# Nanobody variants against a GIY-YIG domain-containing protein

Target, a GIY-YIG domain-containing protein: MTQTPTPSLWLVYMVCCHDGSLYTGITNDLSKRLLAHNAGTASRYTRSRLPVVLAYKESQPTRGKALQREAALKKMSRPQKDRLASPAKT

Starting nanobody, numbered sequentially rather than by an antibody scheme: EVQLVESGGGLVKPGGSLRLSCAASGFTSIPNLMAWFRQAPGKEREFVSAIDELGNTLYADSVKGRFTISRDNAKNSLYLQMNSLRAEDTAVYYCAATVRFPYRVRNEKGYKYWGQGTLVTVSS

Backbone model:
């Protein structure tokens, strides 16, 4: 609830679209970003494939690192993505 | 060990309502995705609804507007409010969960953990 001062709030995430496809992005406010996706105001890709649900997230220390990780995730094949760990832990 | 236990099934007349519950235990962190599936006699198990850890929802077209999925992360519980029930909703309803991202939210192969099911019968 109360936002704390931390080194980074950046996340790389993937959403699963209505048609089963994945969209990868970055954000510093995941709830707001998902709301924008489902309102049709975040991406042309997801706007035509609504609704979306969160399918993956991971923290990154900076926006720059998040962008690098996003690019890496976008290059992964489907089997590589299936092997991603998605811990909601430490 | 992880356990999912469904309850709330029963016999109901068409147009009636039921609320299903699923109690989850044994997870070290809240599941990233929870879902309801159903299986009618002689048919394959089919997707009903899913909800992510942020509360975003998906519904099969056949139940959209009639069913409402919700979850209580503090209690590790999943719910399905079923209104305007029809004979074709007769099935065993299963709770499913995953802590991994399967990319196939609507596909049963995307869920690692399953309950035993609760029977819903809609009959006049």
């Amino acid at each position: 609830m109360t936002q704390t001062p931390t080194p980074s709030l950046w996340l790389v995430y993937m959403v699963c679209c209505h048609d089963g496809s994945l969209y990868t992005g970055i954000t510093n406010d995941l709830s707001k970003r998902l709301l924008a996706h489902n309102a049709g105001t975040a991406s042309r890709y997801t706007r035509s494939r609504l609704p979306v649900v969160l399918a993956y997230k991971e923290s990154q220390p900076t926006r720059g690192k998040a962008l690098q990780r996003e690019a890496a995730l976008k290059k992964m094949s489907r089997p590589q993505k299936d092997r991603l760990a998605s811990p909601a832990k430490t | 060990e992880v356990q999912l236990v469904e309850s709330g099934g029963g016999l109901v007349k068409p147009g009636g309502s039921l609320r299903l519950s699923c109690a989850a235990s044994g997870f070290t962190s809240i599941p990233n995705l929870m879902a309801w599936f159903r299986q009618a006699p002689g048919k394959e198990r089919e997707f009903v609804s899913a909800i992510d850890e942020l509360g975003n929802t998906l519904y099969a077209d056949s139940v959209k507007g009639r069913f409402t999925i919700s979850r209580d992360n503090a209690k590790n519980s999943l719910y399905l409010q079923m209104n305007s029930l029809r004979a074709e909703d007769t099935a065993v309803y299963y709770c499913a969960a995953t802590v991994r991202f399967p990319y196939r939210v609507r596909n049963e192969k995307g869920y690692k953990y399953w309950g035993q099911g609760t029977l819903v019968t809609v009959s006049s």

All structures and binding changes described here were predicted by a computational model, and none was measured.

## 1. P102I

The first substitution replaced P102 in the nanobody's CDR3, which only grazed target D82. It was predicted to be neutral, and the starting design remained the parent sequence. I102 made marginal contact with target A55, and the pose shifted so that binder F101 reached target M14 and K81, apparently for no net gain.

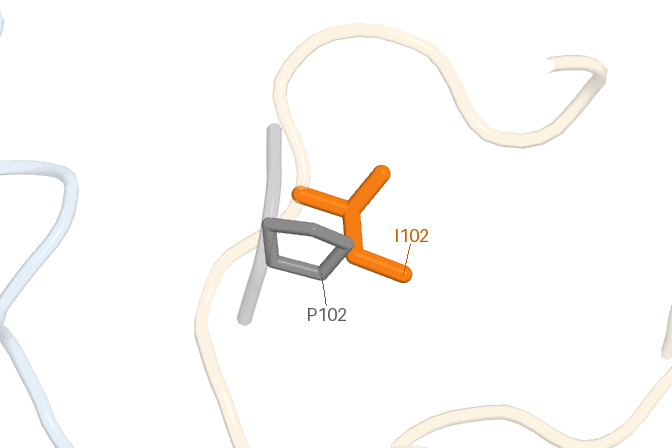
P102I, with the old side chain in gray and the new one in orange; target residues, blue in the close-ups, are too distant to be drawn here. Each close-up shows one of several predicted models, with close polar atoms joined by dashes; a bond that most other predictions lack is treated as absent in the text.

## 2. R106F

R106 in CDR3 formed hydrogen bonds to both the backbone and the side chain of target H18, a loop residue. With phenylalanine in its place, computed binding went down, and arginine was kept. The model could not place the variant reliably, plausibly because a phenyl ring has no donors to replace those of arginine.

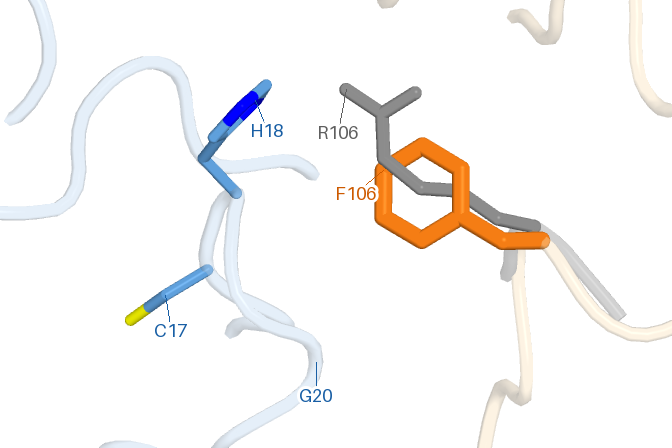
R106F laid onto the parent's pose, with target C17, H18 and G20.

## 3. D52I

D52 in CDR2 lay against target strand residues V53 and L54 and hydrogen-bonded to the backbone of the latter. Isoleucine was expected to hurt and was not carried forward. No dependable binding mode emerged. Although the neighboring target side chains are hydrophobic, the backbone there probably needed a polar partner.

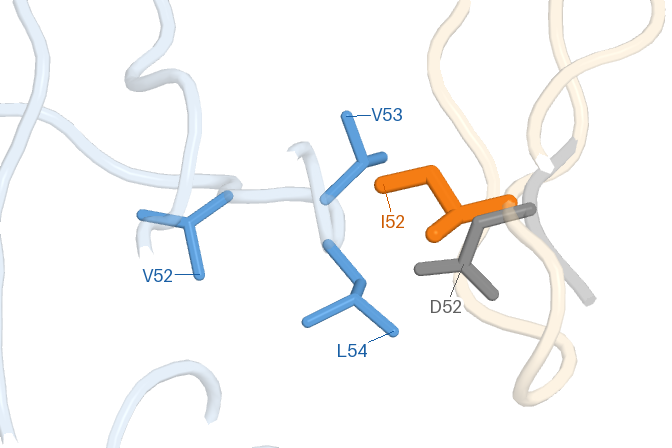
D52I superimposed on the parent's pose, with target V52, V53 and L54.

## 4. Y103L

Y103 in CDR3 rested against target L22, K81 and D82. Leucine made the modelled interaction stronger, and this variant became the parent sequence. L103 retained target L22 and K81, added M14, A55, Y56 and A85, and formed a backbone hydrogen bond to target R78. The smaller, nonpolar side chain seemed to fit better into the largely hydrophobic pocket between the target's strands and helix.

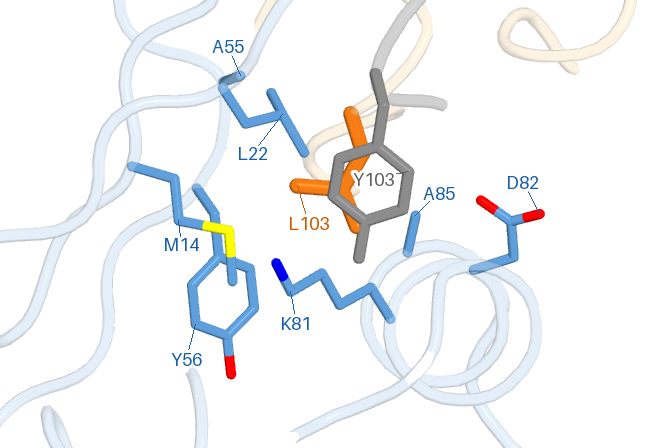
Y103L among target M14, L22, A55, Y56, K81, D82 and A85.

## 5. D52N

In the new parent, binder D52 still contacted target L54 and hydrogen-bonded to its backbone. Asparagine was predicted to be strongly deleterious and was dropped. The resulting complex was too uncertain to assign contacts. Because asparagine is nearly the same shape as aspartate, the charge or the stronger hydrogen-bond acceptance of the carboxylate probably mattered.

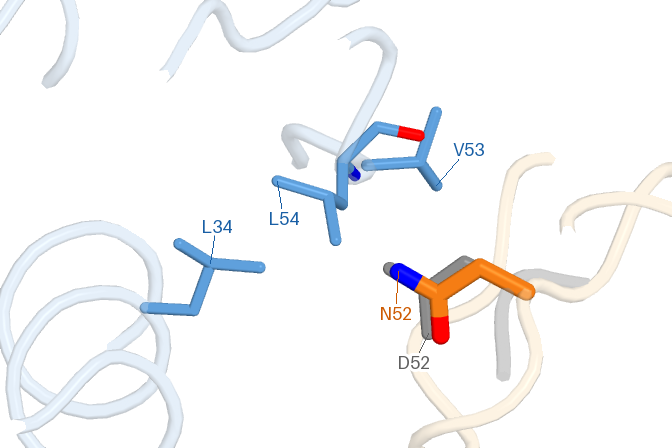
D52N laid onto the parent's pose, with target L34, V53 and L54.

## 6. N56P

N56 in CDR2 touched target L34 and V53 and hydrogen-bonded to target N38, bridging a helix and a strand. Computed binding fell sharply with proline, so the parent was unchanged. The model found no well-defined arrangement. Proline lacks the amide that reached N38 and may also have distorted the loop.

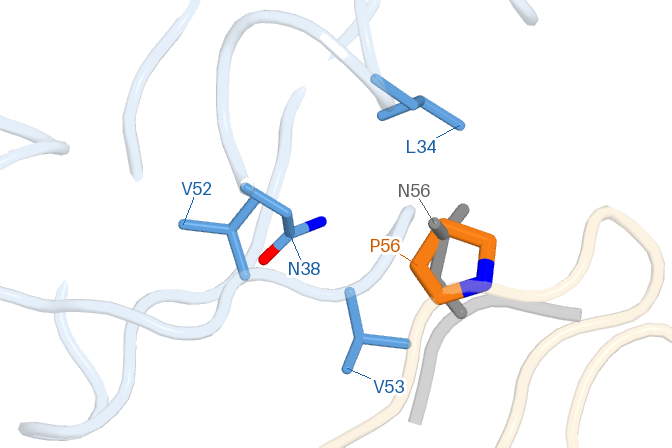
P in place of N56, beside target L34, N38, V52 and V53.

## 7. N56S

This step put serine in place of the same asparagine, which spanned target L34, N38 and V53. The modelled interaction became much weaker, and N56 stayed. The variant had no trustworthy placement. Polarity alone appeared insufficient, perhaps because serine was too short to cover the same surface.

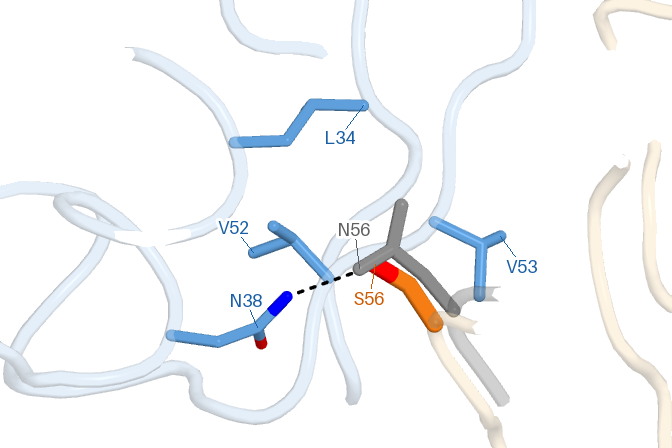
N56S near target L34, N38, V52 and V53.

## 8. N56V+R100I+P102L

Three binder residues changed together: N56, which contacted target L34, N38 and V53; R100 in CDR3, which leaned on target P87; and P102, which brushed target A55. The combination was expected to hurt badly and was discarded. Its contacts could not be read with confidence. Losing the N56 amide may have contributed, but no single substitution could be blamed.

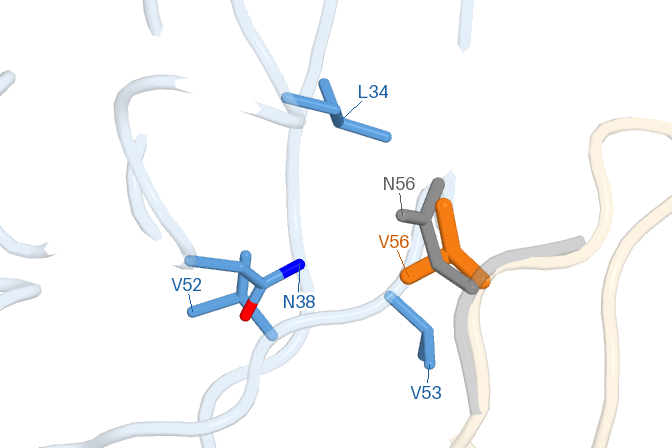
N56V in the triple variant laid onto the parent's pose, with target L34, N38, V52 and V53.

## 9. D52A

Alanine removed the carboxylate of binder D52, the hydrogen-bond partner of the target L54 backbone. Computed binding went far down, and aspartate was retained. The model did not settle on a binding mode. Together with the isoleucine and asparagine variants, this suggested a specific need for the carboxylate.

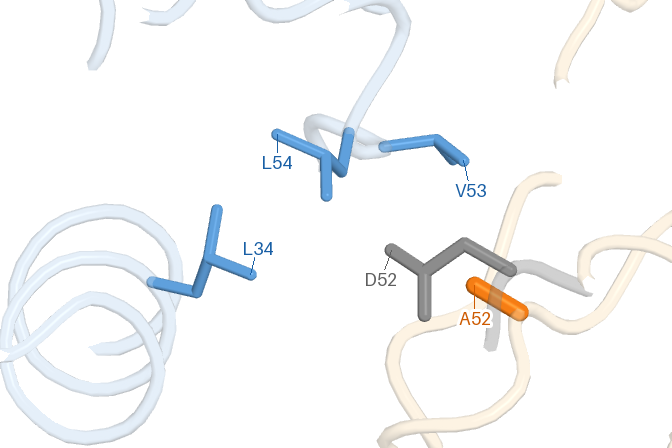
D52A beside target L34, V53 and L54.

## 10. R100G

Binder R100 lay against P87 in a loop near the target's C terminus. Removing its side chain was predicted to be neutral, and the parent sequence stayed as it was. G100 had no persistent contact with the target, which implied that the P87 contact contributed little.

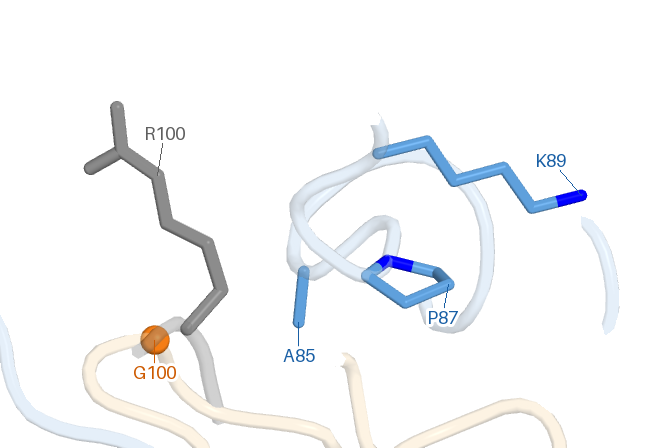
R100G with target A85, P87 and K89.

## 11. P102I

Isoleucine again replaced binder P102, which in the Y103L parent lightly touched target A55. This time it was predicted to be beneficial and was carried forward. I102 only skimmed target A55 and A85, so its contacts did not explain the gain. The contrast with step 1 suggested that its effect depended on the neighboring L103, perhaps because removing proline let the loop adjust around the leucine.

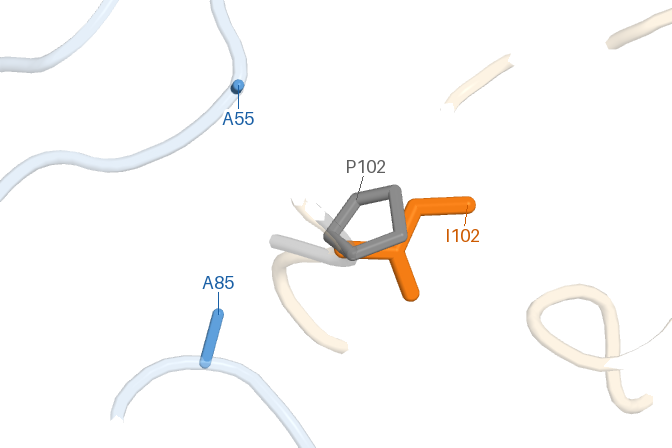
P102I next to target A55 and A85.

## 12. R100Y

Binder R100, still resting on target P87, was changed to tyrosine. The modelled interaction got weaker, and arginine remained. Y100 also lay against P87, so the contacts gave no clear reason. Since glycine had been tolerated, a rigid ring may simply have been harder to accommodate.

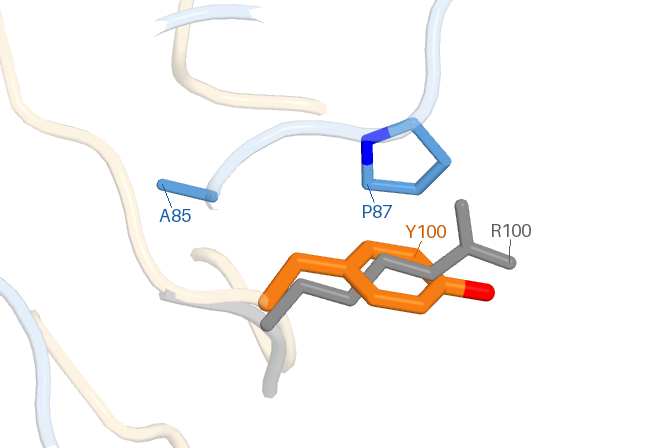
R100Y beside target A85 and P87.

## 13. N56S

Serine was tried again in the Y103L+P102I parent, where binder N56 still engaged target L34, N38 and V53. It was predicted to be highly deleterious and was not kept. S56 held on to V53 but lost both L34 and the hydrogen bond to N38. Losing this link to the target helix was the likely cost.

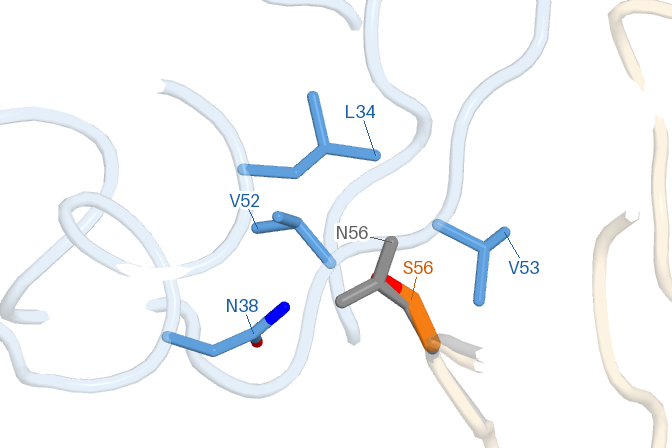
N56S with target L34, N38, V52 and V53.

## 14. T57A

T57 in CDR2 made only glancing contact with target P51, V52 and V53. Computed binding went up with alanine, which entered the parent sequence. A57 remained just within reach of target P51 and V53, and no new contact accounted for the gain. A smaller residue may have let the adjacent parts of CDR2 settle more easily.

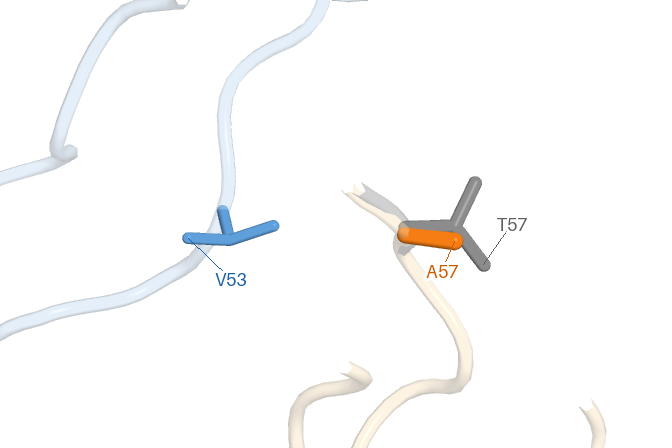
T57A near target V53.

## 15. N56T+F101W+I102L

This step altered binder N56, the partner of target L34, N38 and V53; binder F101, which lay along target A55, Y56 and K57; and binder I102, which grazed target A55 and A85. The modelled interaction was far weaker, and the set was dropped. No reliable complex was obtained. Threonine may have been too short or tryptophan too bulky, but their effects were not separated.

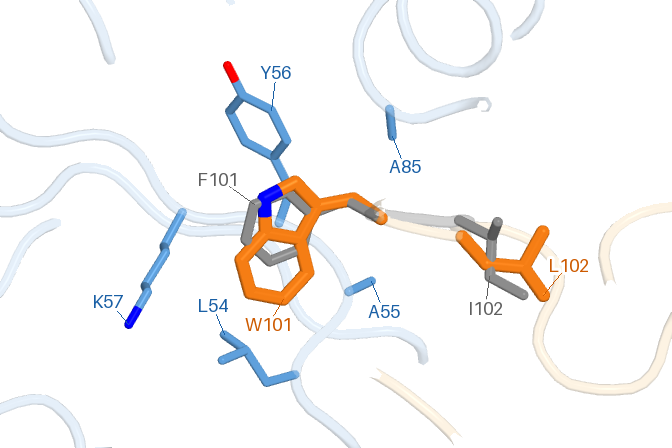
F101W and I102L with target L54, A55, Y56, K57 and A85.

## 16. N56W+I102L+K112E

Before this step, binder N56 contacted target L34, N38 and V53, binder I102 brushed target A55 and A85, and K112 in CDR3 had no lasting target contact. The three substitutions together were expected to help, and all joined the parent sequence.

W56 gave up the hydrogen bond to target N38 but spread across target L34, L35, N38 and V53. L102 formed a main-chain hydrogen bond with the backbone of target A55, E112 found no steady partner, and binder L58 lost a contact with target H18. Both the indole's broad coverage of the helix and the new backbone pairing were plausible contributors, though neither was isolated.

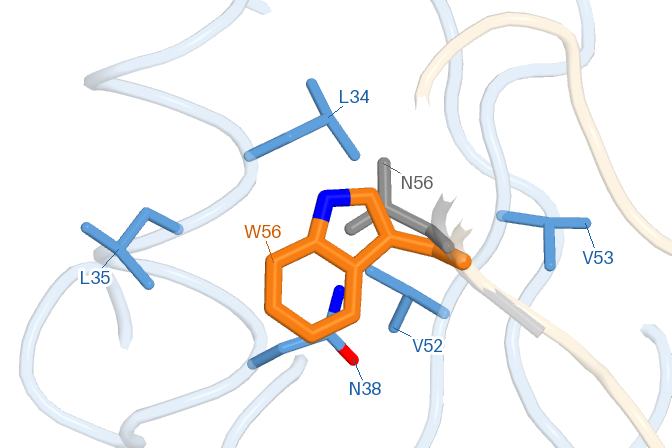
N56W with target L34, L35, N38, V52 and V53.

## 17. W56S

Binder W56, which covered target L34, L35, N38 and V53, was reduced to serine. Computed binding went down, and tryptophan was kept. S56 touched V53 and hydrogen-bonded to N38 but reached neither leucine. The hydrogen bond therefore seemed unable to compensate for lost hydrophobic contact with the helix. This comparison favored tryptophan over serine without establishing its share of the gain in step 16.

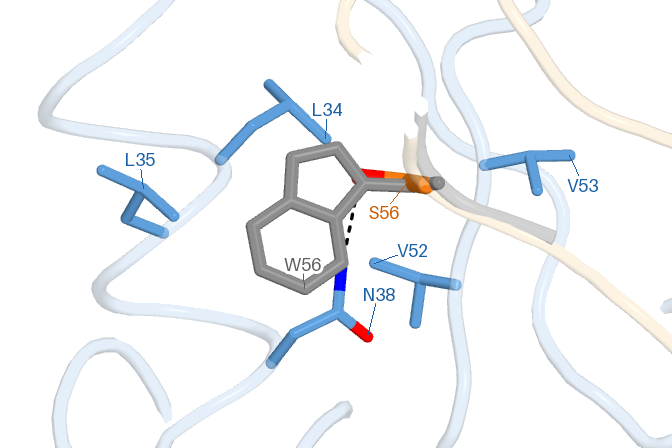
W56S beside target L34, L35, N38, V52 and V53.

## Final design and target preferences

The best design came from step 16. It carried N56W+T57A+P102L+Y103L+K112E relative to the start, its computed binding was far stronger, and its interface was predicted with confidence.

Final sequence: EVQLVESGGGLVKPGGSLRLSCAASGFTSIPNLMAWFRQAPGKEREFVSAIDELGWALYADSVKGRFTISRDNAKNSLYLQMNSLRAEDTAVYYCAATVRFLLRVRNEKGYEYWGQGTLVTVSS

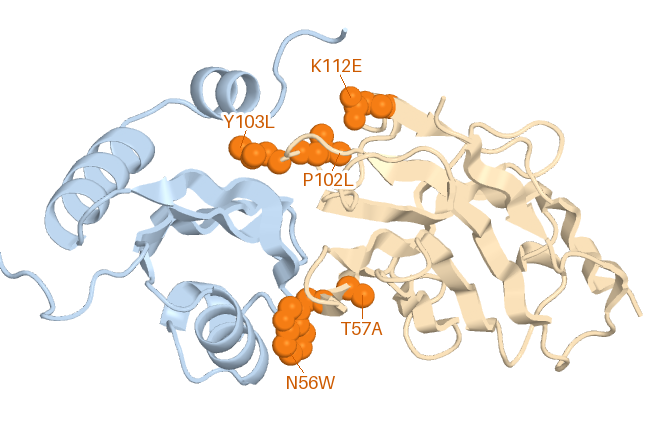
The final complex, with the target in pale blue, the binder in pale orange and the side chains that differ from the start as orange spheres.

The predictions favored a binder that gripped the target strand from V53 to K57 with both CDR2 and CDR3. In CDR2, they favored aspartate at 52 to hydrogen-bond to the target L54 backbone, and a residue at 56 able to reach target L34: asparagine served, and the best design had tryptophan. Alanine was preferred to threonine at 57.

In CDR3, they favored leucine over tyrosine at 103, in the pocket lined by target M14, L22, A55, K81 and A85, and arginine at 106 to hydrogen-bond to target H18. With L103 present, isoleucine was preferred to proline at 102, while L102 and E112 were tested only in combinations. The final model also placed binder F101 along the target strand and formed salt bridges from binder E53 to target K57 and from binder R104 to target D82, but these positions were never varied alone.

The predictions argued against replacing binder D52, even with asparagine, and against serine or proline at 56, phenylalanine at 106 and tyrosine at 100. Valine or threonine at 56, isoleucine at 100 and tryptophan at 101 appeared only in unfavorable combinations, so the case for avoiding each was less certain.